# Fitting an antibody to an acyl carrier protein

How does an antibody grip a surface where greasy helical side chains lie beside acidic ones? It has to cover the hydrocarbon without stripping water from carboxylates that then find no partner. That is the problem posed by this site on an acyl carrier protein from Eubacteriales. Every structure and every verdict on binding here comes from computation, not measurement.

Target sequence: MDRNEILNKLREIFSDKLKIVSNPEMVNESTNLSTDYNIDSMKVISLIVELEELFGISIDSEDITIETLTEVGKLITFIENGK

Starting antibody Fv: VH: QVQLVESGGGLVQPGGSLRLSCAASGFISRASALSWVRQAPGKGLEWVSAIFVLTDVTYYADSVKGRFTISRDNSKNTLYLQMNSLRAEDTAVYYCARSRISRRRAGAFDVWGQGTLVTVSS VL: QSALTQPASVSGSPGQSITISCTGTSSDVRGLDYVSWYQQHPGKAPKLMIYGVSNRPSGVSNRFSGSKSGNTASLTISGLQAGDEADYYCSSPLDNFLDVVFGTGTKVEIK

Co-folded model of the target and the binder:
Amino acid sequence: MDRNEILNKLREIFSDKLKIVSNPEMVNESTNLSTDYNIDSMKVISLIVELEELFGISIDSEDITIETLTEVGKLITFIENGK
Amino acid sequence: QVQLVESGGGLVQPGGSLRLSCAASGFISRASALSWVRQAPGKGLEWVSAIFVLTDVTYYADSVKGRFTISRDNSKNTLYLQMNSLRAEDTAVYYCARSRISRRRAGAFDVWGQGTLVTVSS
Amino acid sequence: QSALTQPASVSGSPGQSITISCTGTSSDVRGLDYVSWYQQHPGKAPKLMIYGVSNRPSGVSNRFSGSKSGNTASLTISGLQAGDEADYYCSSPLDNFLDVVFGTGTKVEIK
């Protein structure tokens, strides 16, 4: 799965599941969910759940930081390396 | 392997305060929640409060909101429950418990301490 | 606040199978997709037996199995043994995944 495919799936999560983004096409690799979309701590837990369900990755087996979850470019790299 | 040990329980009068501690040994991943769960004598389990390790976001049962405060000291790997304005119905064994979010483990407490008794009585 | 409803007690003979039900309202739990089950012997901390409806943690006997249908989750104990006599609780997280609701508890008796 290439970075653009991952980005498109993330846009669906941010818009449809978390409802923190009204225009998903504006989301790109330089987007920061914390500063640009005001993601709160409750929504971070939901993000983790949706990432594992959609991409099949295990967050427990990886070193994860809040920066990795909220900086879209870092998040794509994390998903890409998780297979 | 993770171990949890509670301390700080005891006898306290109504309106009083008490601080519980939960010392953790072993690795607690950042995608973990640490919770307090209580059980009144002869009664069932009641979730009290949780803190999410990655963000330190906290949650409380309605029965304790405004009276109890959960917190963590990262340097000591210790969870706390500050209990204020205690009432008779707060009498219970208080357990510290760990859950993980990944792989449908959310809300599943796979590690428990042995509990510490809090008695609120005149 | 809602609780998950369990029968107060269930009994069976050695070697039999029993099933404990756990019923929620759809508004209070996330469709029971994250149901856990705990065994508690007197004076002891609870022990996780099942998580995520049907998954057994390492070290839990395959005599314990979980399932769900609609708003009801079930724990089945096959080949009942004296050591199975305990209290059993179900639980489910709410939509924020950290608030947890426990069931009312079921005492299992071996007769």

Numbering runs sequentially along each chain. At the start, heavy-chain F52 and I101 and light-chain F97 and L98 cover a helical patch formed by target I45, I48 and V49. Heavy-chain R100 and R30 form salt bridges with target D60 and D63, respectively. Each step is made from, and compared with, the best design so far.

## Heavy-chain R30S with light-chain Y34H and F97S

What happens when these side chains all shrink? The design is predicted to bind worse.

Heavy-chain S30 replaces the salt bridge to target D63 with hydrogen bonds. Light-chain H34 loses the hydrogen bond to target E53, and light-chain S97 leaves target I45 and V49. Lost hydrophobic cover is a plausible cause, though this step cannot isolate it.

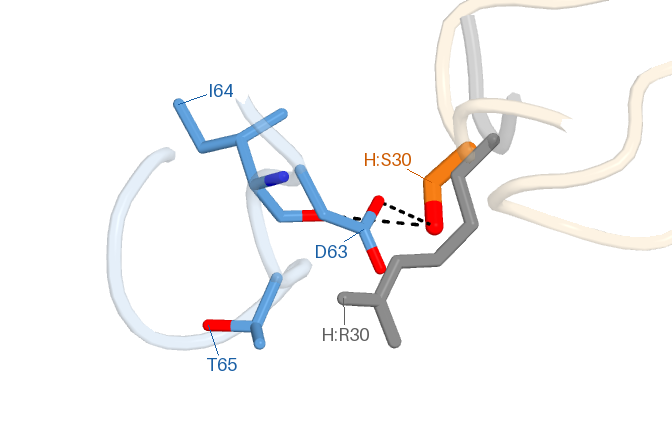
Heavy-chain R30S beside target D63, I64 and T65, with the old side chain gray, the new one orange and the target's residues blue. Throughout, dashed lines are the polar contacts of just the one model drawn; only those that persist from model to model count as bonds in the text.

## Heavy-chain F52Q and T55L with light-chain F97S

Can both phenylalanines turn polar while a threonine turns greasy? This version is predicted to bind far worse.

Previously the rings covered target I45, I48 and V49, and heavy-chain T55 rested against target S41. Now the antibody cannot be placed reliably, so a mismatch between polar groups and the greasy helix is only an inference.

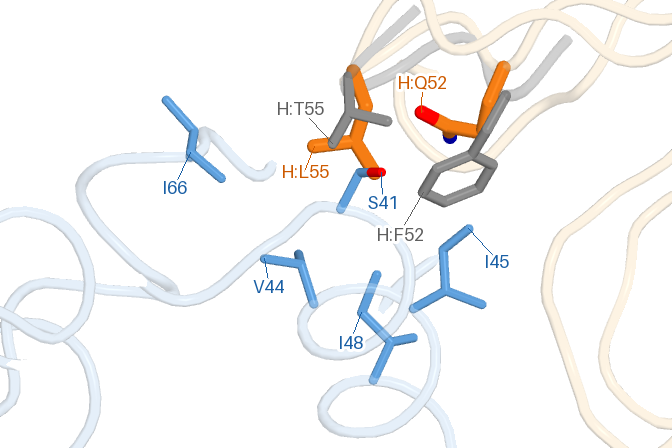
Heavy-chain T55L and F52Q with target S41, V44, I45, I48 and I66.

## Heavy-chain R30H

Does CDR-H1 need its arginine? Predicted binding is about the same with histidine, and the starting design stays.

Heavy-chain H30 gives up the salt bridge but touches and hydrogen-bonds to target D63, keeping the bond to the target's I64 backbone. Hydrogen bonds apparently can stand in for the charge pair.

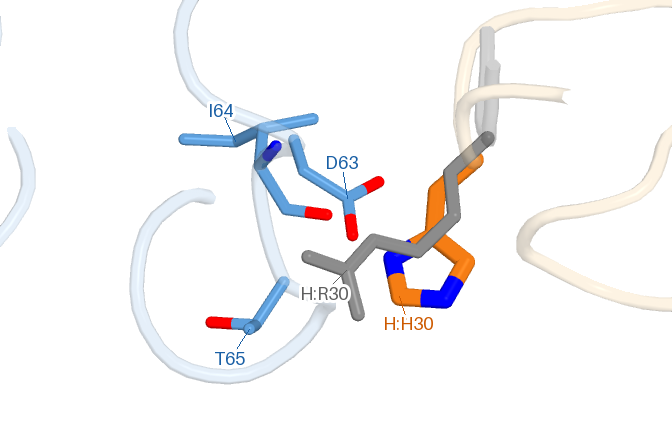
Heavy-chain R30H with target D63, I64 and T65.

## Heavy-chain F52Y with light-chain D95T and F97V

What if CDR-H2 gains a hydroxyl while CDR-L3 loses a charge and a ring? The prediction is far worse binding.

Both original phenylalanines lay on the target's hydrophobic patch, while light-chain D95 only grazed target S46. No trustworthy arrangement emerges for the mutant, so contacts cannot assign the blame.

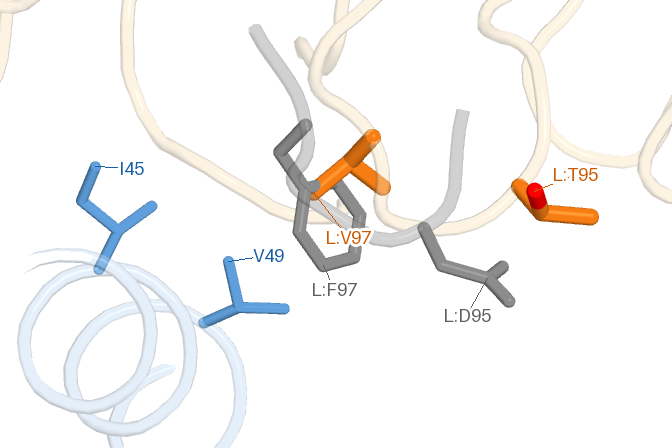
Light-chain F97V and D95T with target I45 and V49.

## Light-chain F97L

Can leucine do this CDR-L3 ring's job? It is predicted to bind about equally well, and is not carried forward.

Light-chain L97 holds target I45 but lets go of target V49. Elsewhere, heavy-chain I101 reaches target I45, and light-chain Y34 loses its bond to target E53. A sizeable aliphatic group seems an adequate substitute.

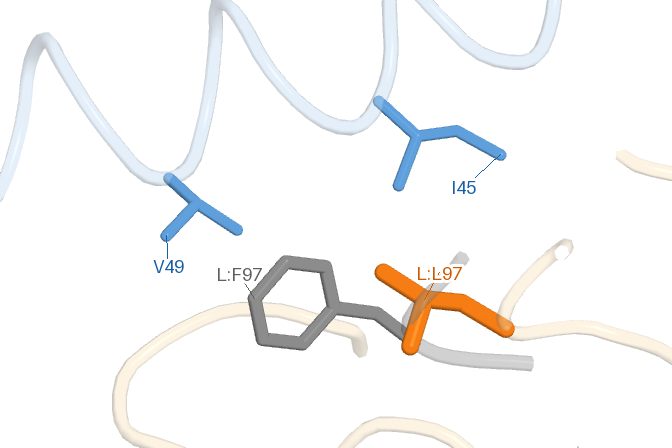
Light-chain F97L with target I45 and V49.

## Heavy-chain S102F

How does a ring fare in place of this CDR-H3 serine? The mutant is predicted to bind worse.

Serine hydrogen-bonded to target D60, whereas phenylalanine merely lies against target E52 and D60. It probably screens these carboxylates from water while offering no polar partner.

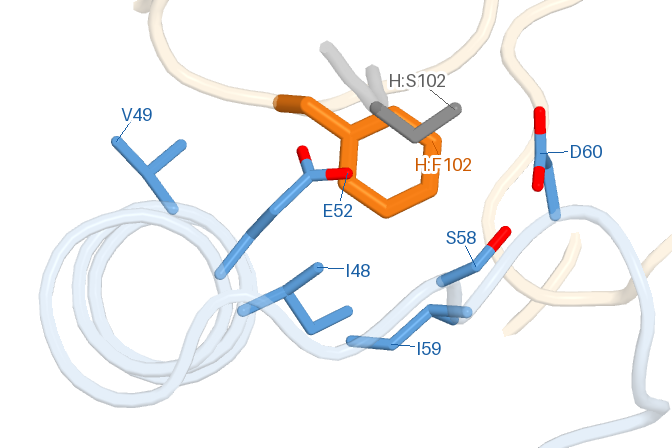
Heavy-chain S102F among target residues including E52, S58 and D60.

## Light-chain F97Y

What does a hydroxyl on the CDR-L3 ring do? The design is predicted to bind better, and becomes the best design so far.

Light-chain Y97 keeps target I45 and V49 and also meets target S46, while heavy-chain L54 gains target I66. Tyrosine plausibly suits a greasy patch with a polar edge, although no new hydrogen bond from it appears.

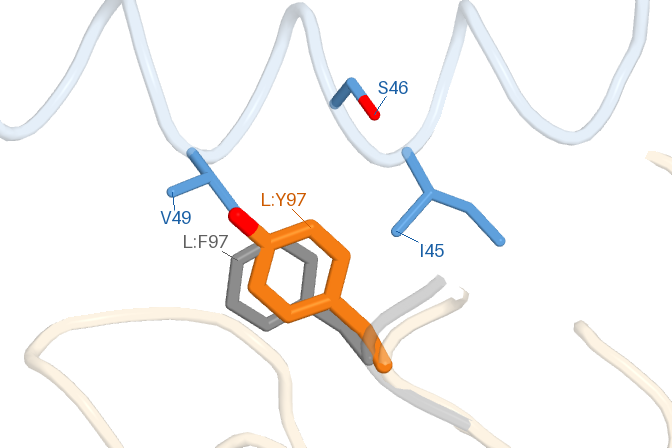
Light-chain F97Y with target I45, S46 and V49.

## Heavy-chain R30S

With that tyrosine in place, what does this serine do alone? Predicted binding is essentially unchanged, so arginine stays.

In this background, heavy-chain R30 bonds to the target's E62 backbone and leans on target I64. Serine instead hydrogen-bonds to target D63 and the target's I64 backbone, apparently an even trade.

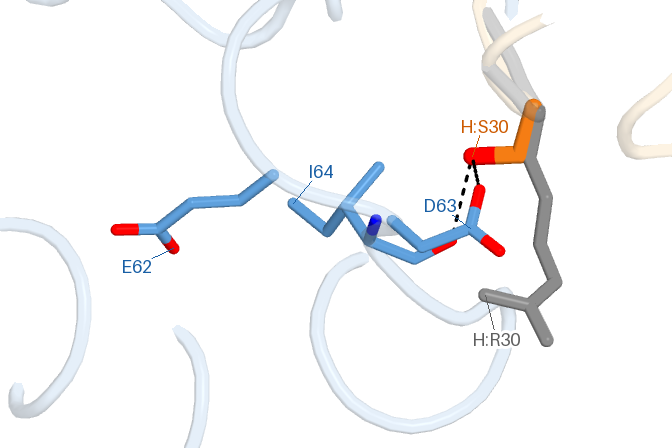
Heavy-chain R30S with target E62, D63 and I64.

## Heavy-chain F52I and R104G with light-chain L98I

What follows from two isoleucines and a glycine? Together they are predicted to bind far worse.

Heavy-chain I52 keeps target I45 but no longer reaches target I48, and heavy-chain G104 forfeits a salt bridge to target E53. Light-chain I98 still touches target I45. Either loss could matter, as could a floppier CDR-H3.

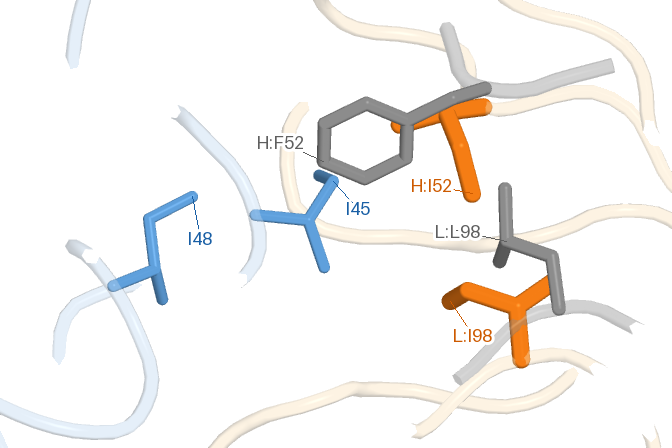
Heavy-chain F52I and light-chain L98I with target I45 and I48.

## Heavy-chain F52Y and I101T with light-chain D95L

Suppose the heavy chain gains hydroxyls and the light chain swaps an acid for leucine: which way does it go? Binding is predicted to be worse.

Heavy-chain Y52 preserves the ring's contacts, and light-chain L95 only brushes target M42. Heavy-chain T101 shifts from target I48 to V49, perhaps covering the patch less well, though no mutation is isolated.

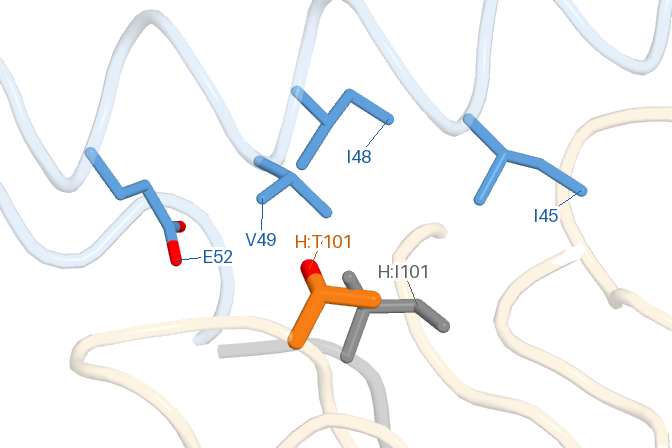
Heavy-chain I101T with target I45, I48, V49 and E52.

## Heavy-chain S102K

What about a positive charge beside the target's acids? Lysine is predicted to bind worse.

It does form a salt bridge with target D60, replacing serine's hydrogen bond. Since phenylalanine also lost ground here, small size may matter more than charge.

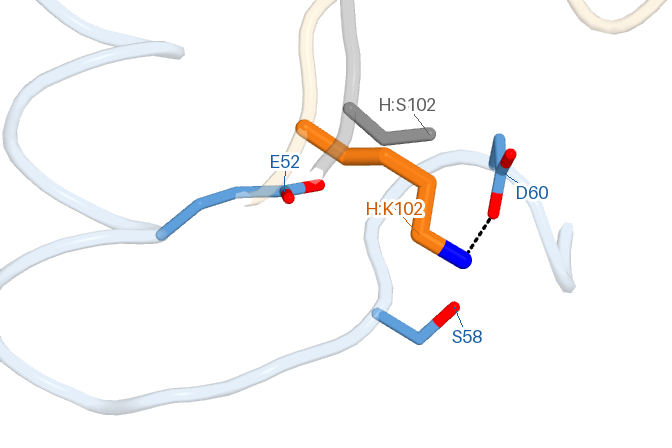
Heavy-chain S102K with target E52, S58 and D60.

## Heavy-chain V57P

How does CDR-H2 respond to proline? The antibody is predicted to bind worse.

Both residues rest on target S41, so contacts do not explain this. Proline may strain the local backbone.

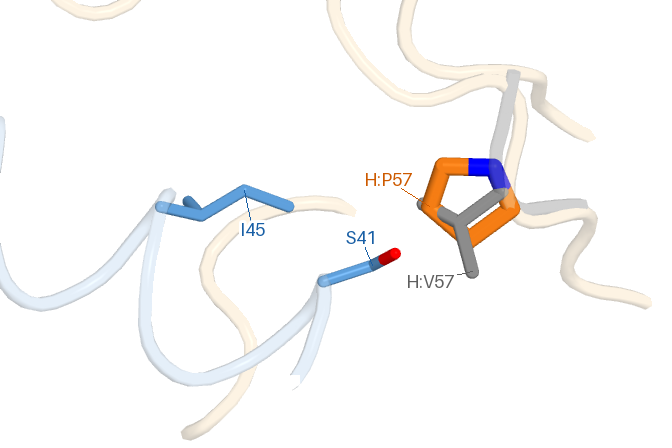
Heavy-chain V57P with target S41 and I45.

## Heavy-chain R30L and V57P with light-chain D28E

And if that proline comes with a CDR-H1 leucine and a longer CDR-L1 acid? Far worse binding is predicted.

Heavy-chain L30 touches target I64 but loses arginine's bond to the target's E62 backbone, which may add to proline's cost. The proline still meets target S41, and neither light-chain acid makes lasting contact.

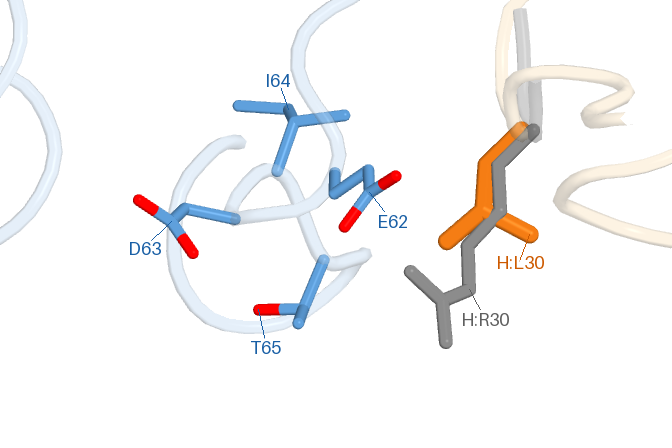
Heavy-chain R30L with target E62, D63, I64 and T65.

## Heavy-chain R30Y

Can tyrosine take over from arginine? This mutant is predicted to bind worse.

Heavy-chain Y30 only skims target E62 and I64, losing the backbone hydrogen bond. Its long, rigid side chain presumably cannot position a polar group as arginine, histidine and serine do.

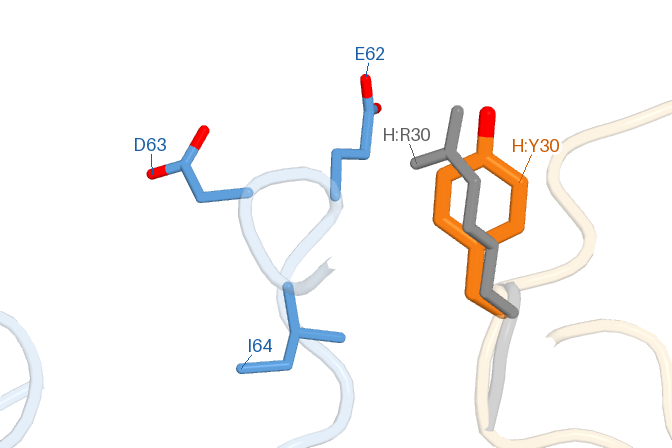
Heavy-chain R30Y with target E62, D63 and I64.

## Light-chain N96I

What does extra hydrocarbon in CDR-L3 bring? The result is predicted to bind worse.

Isoleucine keeps target M42 and adds target I45, but polar contacts rearrange elsewhere. Heavy-chain S102 switches from target D60 to E52, and heavy-chain R104 loses its salt bridge to target E53. The rearrangement may outweigh the added packing.

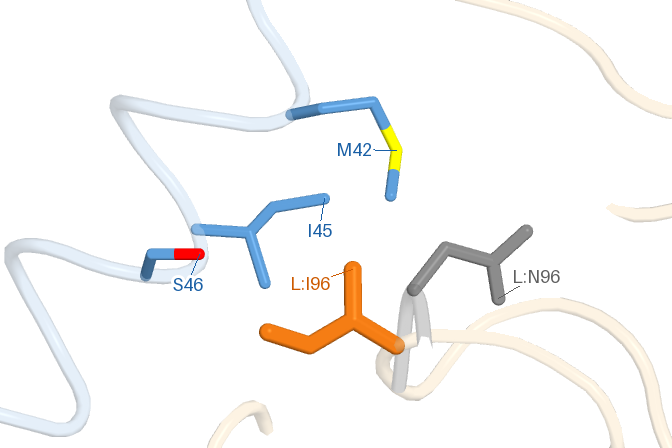
Light-chain N96I with target M42, I45 and S46.

## Heavy-chain R30S and A31V with light-chain D99E

What if serine returns with a valine beside it and a longer CDR-L3 acid? The combination is predicted to bind better, and all three mutations are carried forward.

Heavy-chain S30 again bonds to target D63 and the target's I64 backbone. Heavy-chain V31 presses against target D60, where alanine only grazed target I59. Heavy-chain F27 gains target D63, heavy-chain S102 bonds to target E52, and light-chain E99 makes no lasting contact.

Serine alone was neutral, so the gain seems to need at least one companion. Valine is the likelier candidate, but is never tested separately.

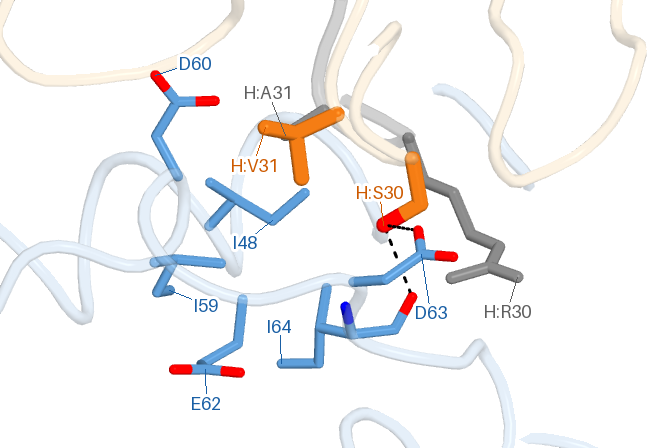
Heavy-chain R30S and A31V with target residues including I59, D60, D63 and I64.

## Heavy-chain I101H and R103Q with light-chain D95F

How do histidine and glutamine in CDR-H3 fare alongside a new CDR-L3 ring? This design is predicted to bind worse.

Heavy-chain H101 gives up target I45 and scarcely reaches target I48. Heavy-chain Q103 keeps its backbone bond to target E52 and adds a hydrogen bond to target S58, while light-chain F95 finds no stable partner. Lost hydrophobic packing may be the larger effect.

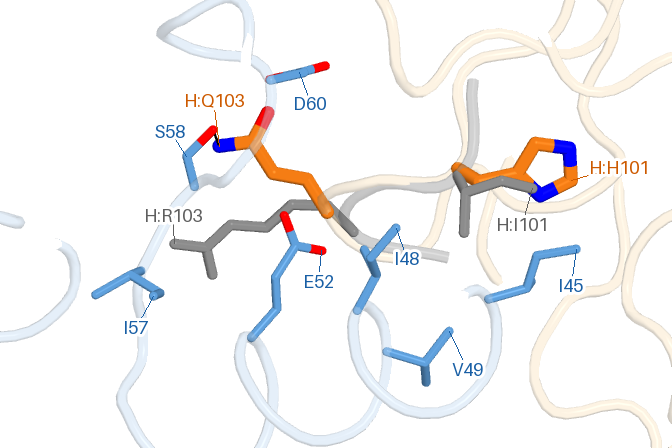
Heavy-chain R103Q and I101H with target residues including I45, I48, E52 and S58.

## Heavy-chain R30S and A31V with light-chain F97Y and D99E

These mutations make up the best design overall, which has a confidently modelled interface and is predicted to bind far better than the start.

Final sequence: VH: QVQLVESGGGLVQPGGSLRLSCAASGFISSVSALSWVRQAPGKGLEWVSAIFVLTDVTYYADSVKGRFTISRDNSKNTLYLQMNSLRAEDTAVYYCARSRISRRRAGAFDVWGQGTLVTVSS VL: QSALTQPASVSGSPGQSITISCTGTSSDVRGLDYVSWYQQHPGKAPKLMIYGVSNRPSGVSNRFSGSKSGNTASLTISGLQAGDEADYYCSSPLDNYLEVVFGTGTKVEIK

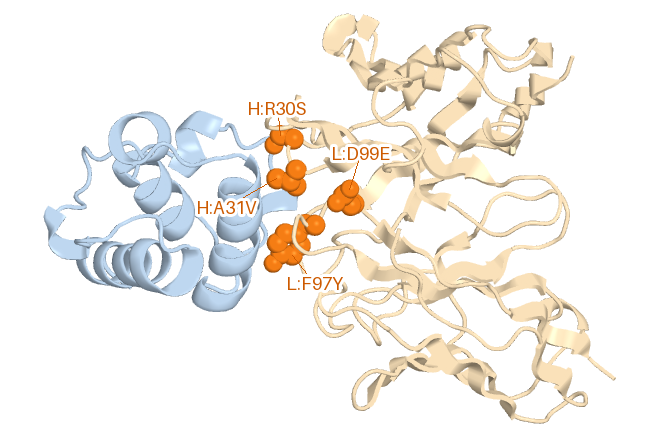
The whole final complex, with the target pale blue, the antibody pale orange and the mutated side chains as orange spheres.

So what does this target want? Over its I45, I48 and V49, the predictions favor substantial hydrophobic side chains: heavy-chain F52 and I101, and light-chain L98 and Y97. Only the tyrosine's advantage is isolated, since the others changed only in groups.

Along the target's stretch from D60 to I64, they favor a well-placed hydrogen-bonding group at heavy-chain 30, best as serine beside heavy-chain V31, and a small polar residue at heavy-chain 102. Heavy-chain R100, never varied, retains its salt bridge to target D60.

They disfavor bulk at heavy-chain 102, tyrosine at heavy-chain 30, proline at heavy-chain 57, isoleucine at light-chain 96, and combinations that thin the hydrophobic cover. An added contact, even a salt bridge, does not guarantee better predicted binding.